# Reading a Two-Helix Minibinder Against Ribosomal Protein bS18

The target is small ribosomal subunit protein bS18.

Target sequence: MSTKNAKPKKEAQRRPSRKAKVKATLGEFDLRDYRNVEVLKRFLSETGKILPRRRTGLSAKEQRILAKTIKRARILGLLPFTEKLVRK

Starting binder sequence: SEEEEEEEEDREELRQLNRIYLRSLRRNIRILAFLERELREVRSRGGSSSDAERIERMIDRVFEYQARQDKVYRRARRRIERRMERRRRRRRQ

The structures and binding effects described here are all inferred by computation; none has been observed in an experiment.

## Along helix 2

Step 1 makes two edits in the binder's helix 2, R75V and R78A. Modeling suggests that, with both in place, the binder gains affinity for the target. The pair is carried forward as the new incumbent. Neither arginine has a steady target contact before the change, and neither replacement gains one. The one listed difference is elsewhere: the binder's R43, in helix 1, no longer sits near the target's R32, which has the same charge. The contacts don't explain the gain directly. One inference is that a less positive binder is better suited to a target this rich in lysine and arginine.

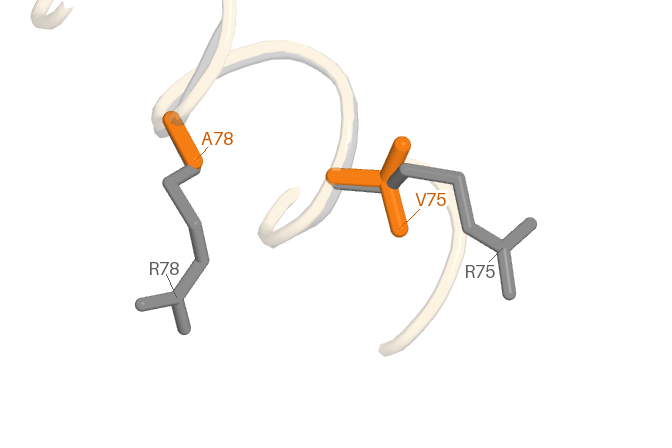
Close-up of R75V and R78A, with the old side chains gray and the new ones orange; target residues would be blue, but none is close enough to be drawn. Here and below, any dashes link polar atoms that lie close in one sampled model; the description keeps to bonds found in a majority of the models.

Step 2 makes one edit in helix 2, I59D. Compared with the incumbent, it is predicted to reduce affinity for the target sharply, so the incumbent stays. I59 only grazes the target's R72, whereas D59 forms a salt bridge with it. On contacts alone this looks like an improvement, so they don't account for the loss. The cost may lie within the binder itself, where a charge replaces a greasy side chain, but that is a guess. A new salt bridge does not guarantee a better design.

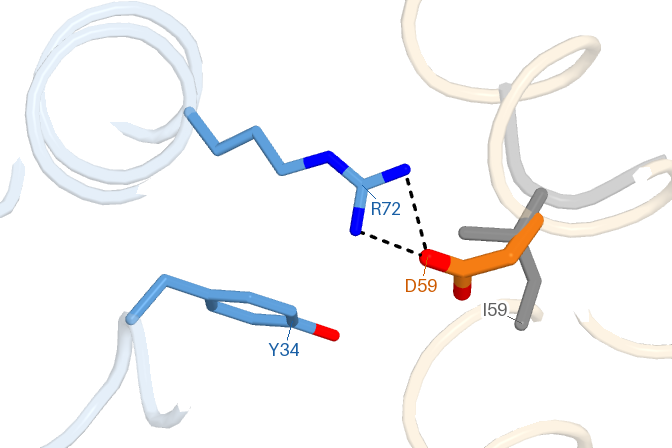
Close-up of I59D, with the target's Y34 and R72.

Step 3 makes three edits: L25I in helix 1, and D60E and Q66M in helix 2. Together they are expected to weaken the complex with the target, and they are not kept. E60 preserves both of D60's salt bridges, to the target's K68 and R72. M66 still rests on I75 and also reaches L76. In helix 1, however, I25 has no steady contact where L25 lay against L76, and the unedited L32 loses its contact with L76 too. The weakened hold on L76 is a likely reason, though the step cannot say which edit is to blame.

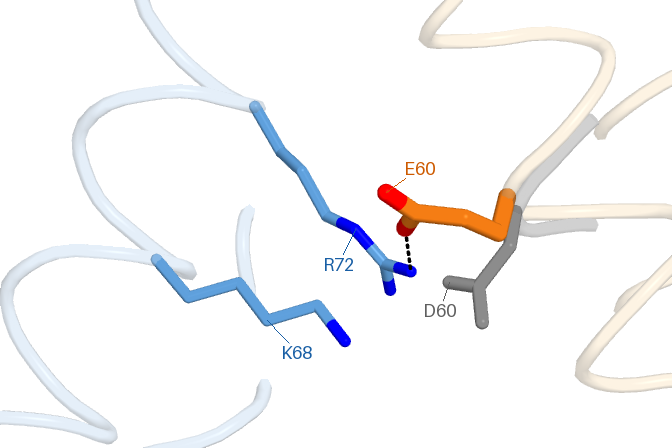
Close-up of D60E, with the target's K68 and R72.

## E36 and the Y34–R35 loop

Step 4 makes one edit in helix 1, E36W. For this variant, predicted target affinity against the incumbent is far lower, and the edit is dropped. E36 does several jobs at once: it hydrogen-bonds to the target's Y34, lies against that same residue, and forms a salt bridge with R35. W36 makes broad contact with R32, D33 and Y34, but has no charge to offer R35. The likely lesson is that added surface does not replace the lost acid.

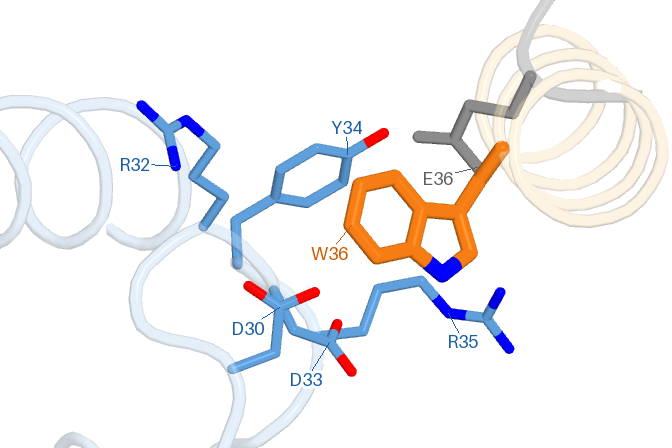
Close-up of E36W, with the target's D30, R32, D33, Y34 and R35.

Step 5 makes two edits, E36P in helix 1 and Q66R in helix 2. Modeling suggests that, upon this pair of changes, the binder loses much of its affinity for the target. The incumbent remains. P36 still touches Y34, but the hydrogen bond and the salt bridge are gone. R66 keeps its contact with I75. Nearby, the backbone of L32 gains a hydrogen bond to Y34, while L25 lets go of L76 and A67 lets go of I75. Proline is a poor fit within a helix, which may add to the loss of the acid, but the two edits are not separated here.

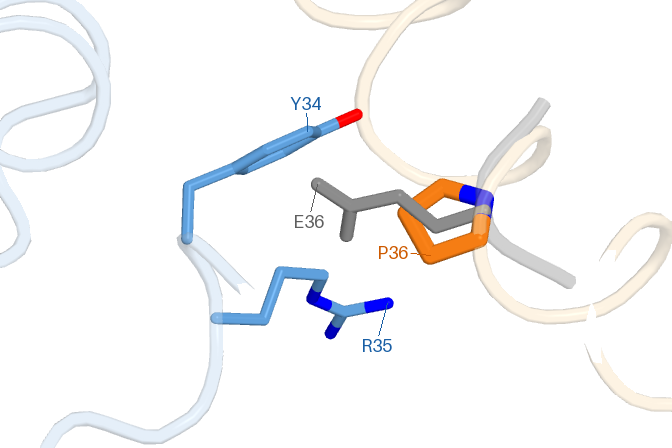
Close-up of E36P, with the old binder laid onto the new pose and the target's Y34 and R35 shown.

Step 6 makes one edit, E36R. Compared with the incumbent, it is predicted to reduce affinity for the target greatly, and it goes no further. The model no longer settles on a reliable placement for the binder, so no new contacts can be read. The probable reason is charge: an arginine now stands where an acid faced the target's R35, so attraction becomes repulsion.

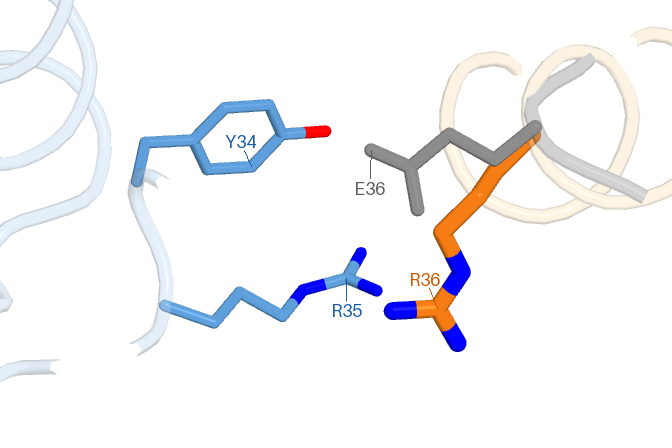
Close-up of E36R, with the variant laid onto the earlier design's pose and the target's Y34 and R35 shown.

## F63, its neighbors and the I75–L76 patch

Step 7 makes three edits: L25V in helix 1, and F63K and R74K in helix 2. The set is expected to weaken the complex with the target severely, and the incumbent stands. In the incumbent, F63 lies against four target residues, Y34, R72, I75 and L76; L25 covers L76, and R74 brushes F81. With the edits, the binder's position becomes uncertain. A lysine is a poor match for the greasy I75 and L76, and it shares R72's positive charge. That is a reasonable suspect, but the other two edits cannot be cleared.

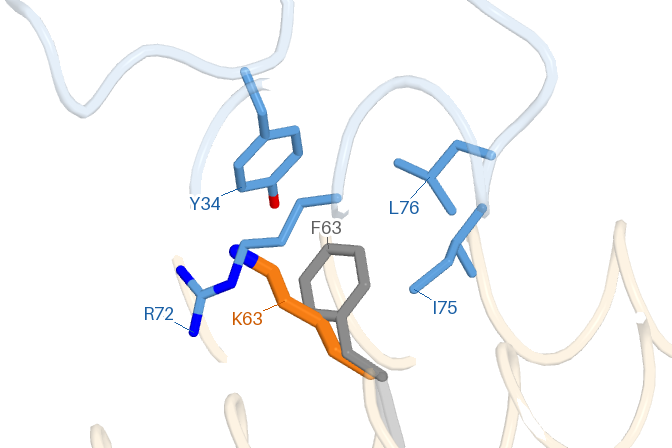
Close-up of F63K, with the variant laid onto the earlier design's pose and the target's Y34, R72, I75 and L76 shown.

Step 8 makes one edit in helix 2, Q66F. For this variant, predicted target affinity against the incumbent is far lower, so the edit is set aside. F66 itself gains ground, touching both I75 and L76 where Q66 touched only I75. Its neighbors pay for it: L25 loses L76, while F63 and A67 both lose I75. The inference is that the bulky ring crowds a patch that several side chains already share.

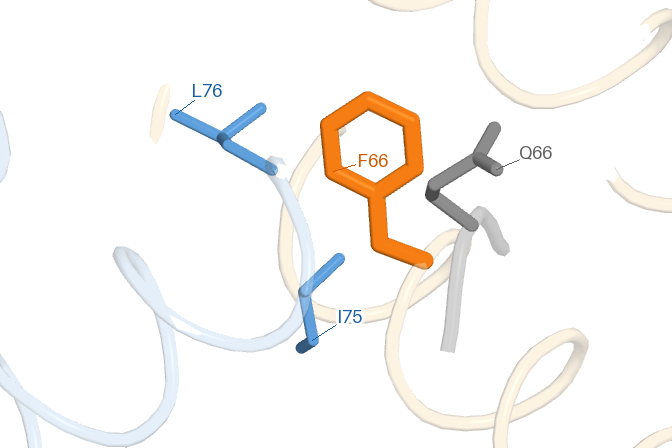
Close-up of Q66F, with the target's I75 and L76.

Step 9 makes two edits, E36Y in helix 1 and R74S in helix 2. Modeling suggests that, with both made, the binder loses a great deal of affinity for the target. Neither is retained. Y36 has only marginal contact with R32 and Y34, in place of E36's hydrogen bond and salt bridge. S74 has no steady contact, though R74 had only a slight one with F81. Losing the acid at position 36 is the larger visible change, but the pairing leaves the blame unproven.

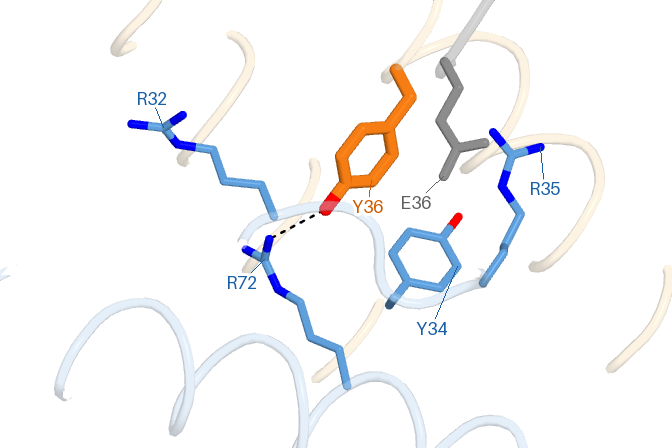
Close-up of E36Y, with the target's R32, Y34, R35 and R72.

Step 10 makes one edit, F63Y. Compared with the incumbent, it is predicted to reduce affinity for the target sharply, and F63 stays. The change is small on paper, since tyrosine is phenylalanine plus a hydroxyl group, yet the model can no longer place the binder with confidence. The added polar group probably sits badly among nonpolar neighbors such as I75 and L76. With no other edit present, the result belongs to this position alone.

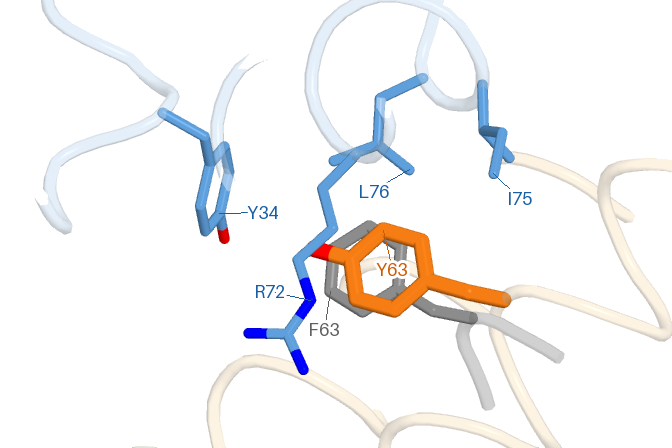
Close-up of F63Y, with the target's Y34, R72, I75 and L76.

Step 11 makes two edits in helix 2, D60I and F63M. Together they are expected to weaken the complex with the target greatly, and the incumbent is unchanged. The predicted pose is again unreliable. I60 cannot form the salt bridges that D60 makes with K68 and R72, and M63 is nonpolar but lacks an aromatic ring. Either loss could matter, and this step does not tell them apart.

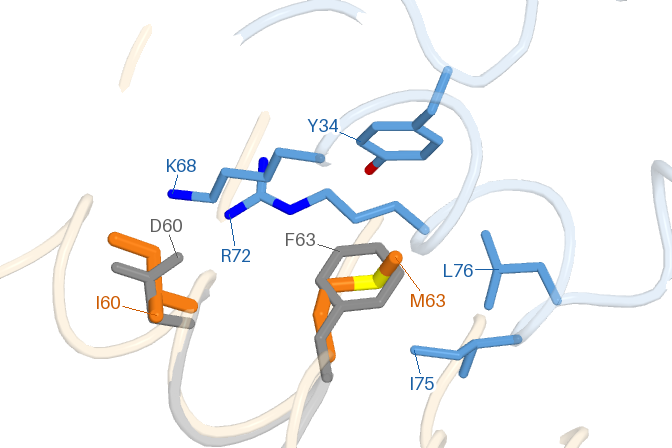
Close-up of D60I and F63M, with the variant laid onto the earlier design's pose and the target's Y34, K68, R72, I75 and L76 shown.

Step 12 makes two edits, I29V in helix 1 and F63L in helix 2. For this variant, predicted target affinity against the incumbent is far lower, and neither edit is adopted. The binder once more has no trustworthy placement. I29 makes only a light contact with L76 to begin with, while F63 spans four target residues. Leucine is greasy but smaller than phenylalanine and not aromatic, which may be why it falls short, although I29V could contribute.

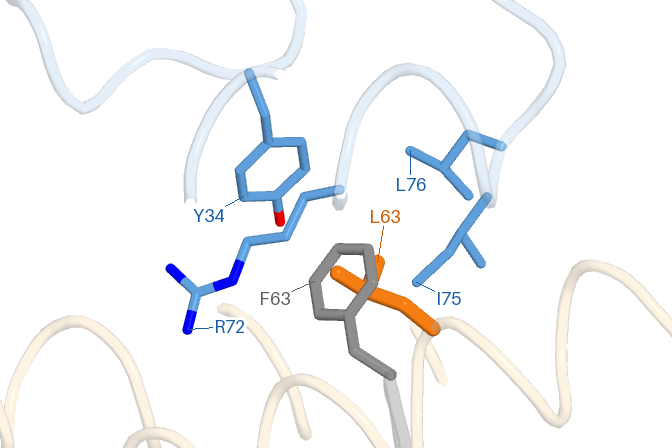
Close-up of F63L, with the target's Y34, R72, I75 and L76.

## Toward F81

Step 13 makes one edit in helix 2, D70S. Modeling suggests that, upon this change, the binder gains affinity for the target. S70 joins the incumbent. The residue's own contact hardly changes, as both D70 and S70 only skim the target's F81. The difference appears at the binder's R74, which now lies firmly against F81. Perhaps removing the negative charge at position 70 leaves the arginine freer to turn to the target.

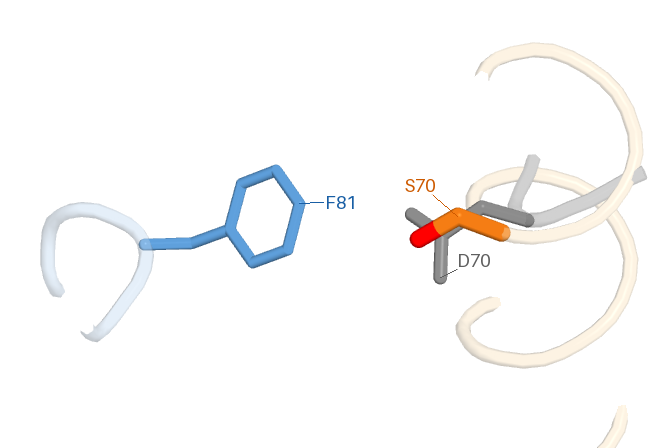
Close-up of D70S, with the target's F81.

## Helix 1 against Y34 and L76

Step 14 makes three edits: L25W and E36L in helix 1, and D60E in helix 2. Compared with the incumbent, the set is predicted to reduce affinity for the target severely, and it is rejected. W25 trades L25's contact with L76 for a hydrogen bond to that residue's backbone, and I29 moves onto L76. E60 again keeps the salt bridges to K68 and R72. L36 still lies against Y34, but cannot hydrogen-bond to it through its side chain. That missing polar contact is a plausible cause, with L25W as a possible partner.

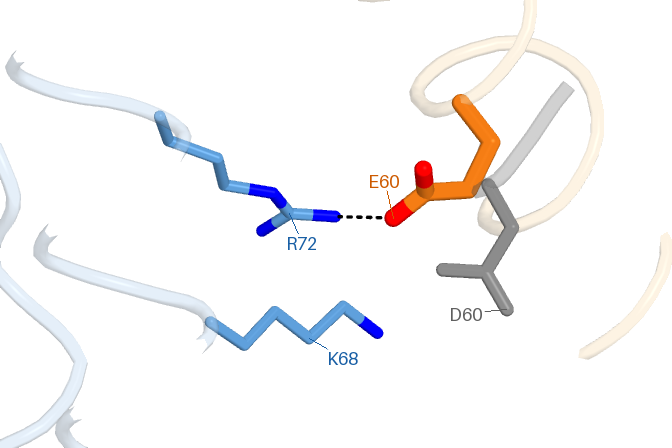
Close-up of D60E, with the target's K68 and R72.

Step 15 makes two edits in helix 1, Y21L and L32E. The pair is expected to weaken the complex with the target greatly, and the incumbent holds. Y21 touches I75 only lightly, while L32 lies against L76. With both changed, the model gives no dependable position for the binder. A charged glutamate facing the nonpolar L76 is the likelier problem, though Y21L is not ruled out.

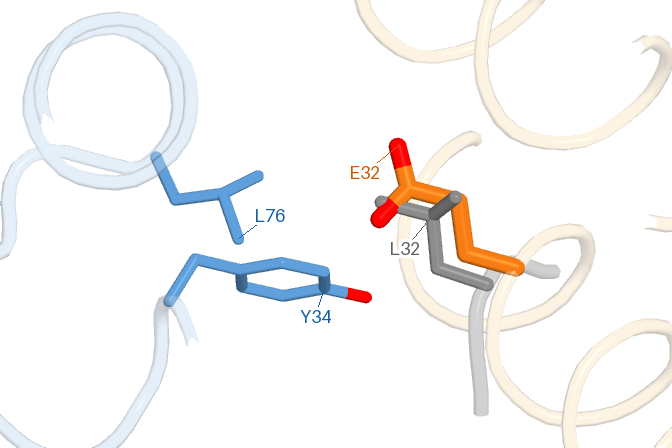
Close-up of L32E, with the variant laid onto the earlier design's pose and the target's Y34 and L76 shown.

Step 16 makes two edits in helix 1, L25V and E36Y. For this variant, predicted target affinity against the incumbent is far lower, and both edits are discarded. Y36 makes a respectable set of contacts here, lying against Y34 and hydrogen-bonding to R72. It still lacks a negative charge for this basic surface. V25, shorter than leucine, keeps only a trace of the contact with L76. Both changes may contribute.

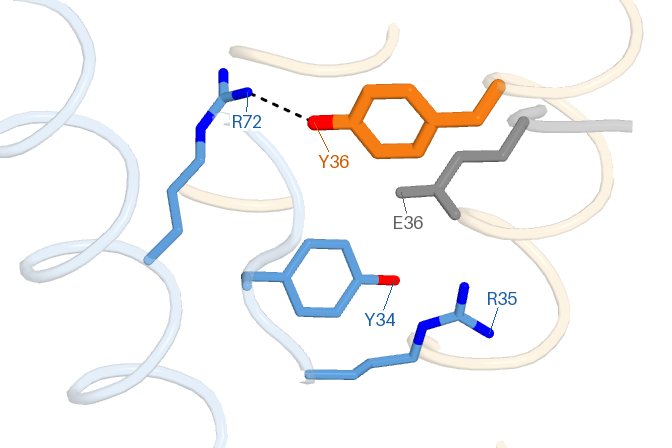
Close-up of E36Y, with the target's Y34, R35 and R72.

## Helix 2, from I55 to R82

Step 17 makes one edit, A67T. Modeling suggests that, upon this change, the binder loses affinity for the target, a plain drop rather than a collapse. A67 is kept. The alanine sits snugly on the target's I75; T67 only grazes it, and the neighboring F63 loses its contact with I75 as well. Threonine is larger and more polar, so it probably disturbs a close nonpolar fit.

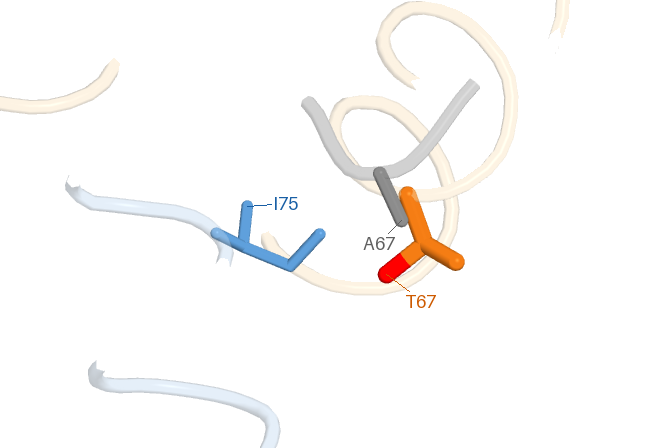
Close-up of A67T, with the target's I75.

Step 18 makes one edit, I55L. Compared with the incumbent, it is predicted to preserve affinity for the target. With nothing gained, the incumbent stays as it is. Neither side chain has a steady target contact, and the two are alike in size and greasiness, so a neutral result is unsurprising.

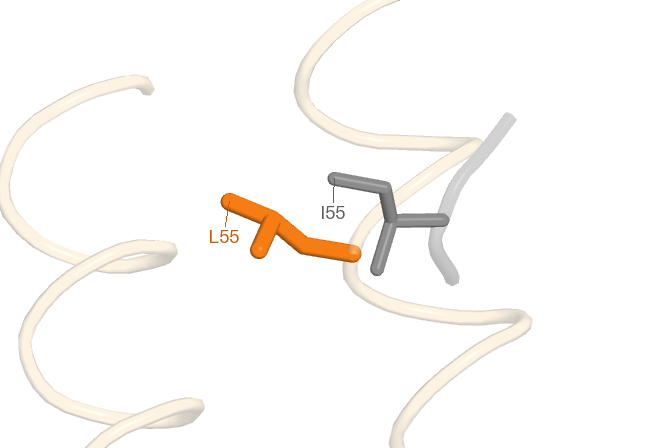
Close-up of I55L, with no target residue close enough to be drawn.

Step 19 makes three edits, K71Y, V72R and R82D. Together they are expected to strengthen the complex with the target, and all three are carried forward. Y71 now lies against the target's L85, where K71 had no steady contact. D82 touches R87 and forms a salt bridge with it, where R82 also had none. R74, unedited, extends its contact to L85. R72 of the binder reaches nothing steadily. An aromatic ring on a leucine and an acid beside an arginine both make chemical sense, but the step does not show how much each edit adds.

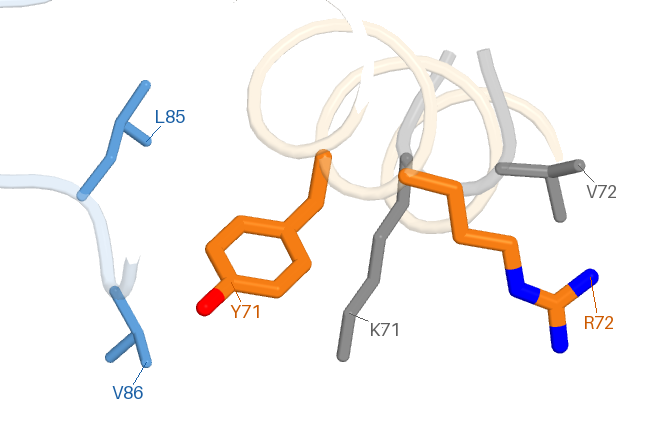
Close-up of K71Y and V72R, with the target's L85 and V86.

## The final design

The best design overall is the one from step 19, combining R75V, R78A, D70S, K71Y, V72R and R82D. Its predicted affinity is far higher than the starting binder's. The computed interface keeps the original contacts around Y34, K68, R72, I75 and L76, and now extends along the target's C-terminal loop. There A78 rests on R87, and the side chain of R79 hydrogen-bonds to the backbone of K88.

Final binder sequence: SEEEEEEEEDREELRQLNRIYLRSLRRNIRILAFLERELREVRSRGGSSSDAERIERMIDRVFEYQARQSYRYRVARARIEDRMERRRRRRRQ

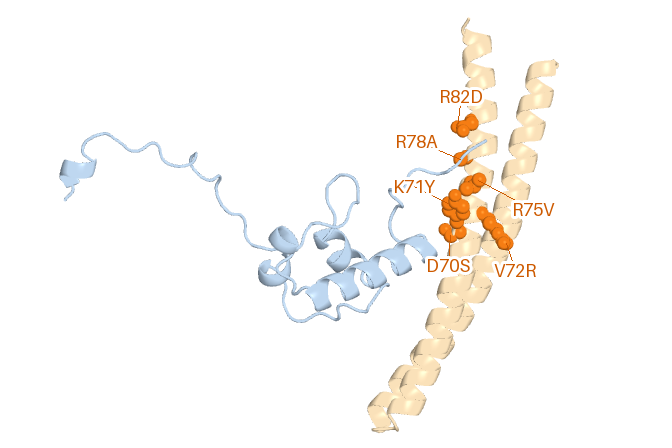
The whole final complex, with the target pale blue, the binder pale orange, and the side chains that differ from the start as orange spheres.

## What this target wants from a binder

The predictions favor an acid at binder position 36, facing the target's Y34 and R35. Tryptophan and arginine each fail there alone; proline, tyrosine and leucine fail in company. Position 60 also suits an acid, facing K68 and R72. Glutamate keeps those salt bridges, but was tried only within sets that lost ground.

At position 63, the predictions favor phenylalanine, both aromatic and nonpolar, over Y34, R72, I75 and L76. Tyrosine alone is enough to upset it, and lysine, methionine and leucine do no better in combinations. Next to it, position 67 wants something small, and position 66 does not welcome a bulky ring. Leucines at 25 and 32 suit L76, but their replacements were never tested alone, so that advice is less certain.

Toward the C-terminal loop, the favored pattern is an aromatic at 71 for L85, an acid at 82 for R87, and an arginine at 74 lying along F81 and L85. The separate contributions of Y71 and D82 remain open.

What to avoid follows from the target's character. Positive charge facing its arginines, charge against its greasy I75–L76 patch, and bulk where side chains already fit closely are all poor bets. Nor is a new contact enough by itself: I59D, E36W and Q66F each gain one, and each is predicted to bind far more weakly.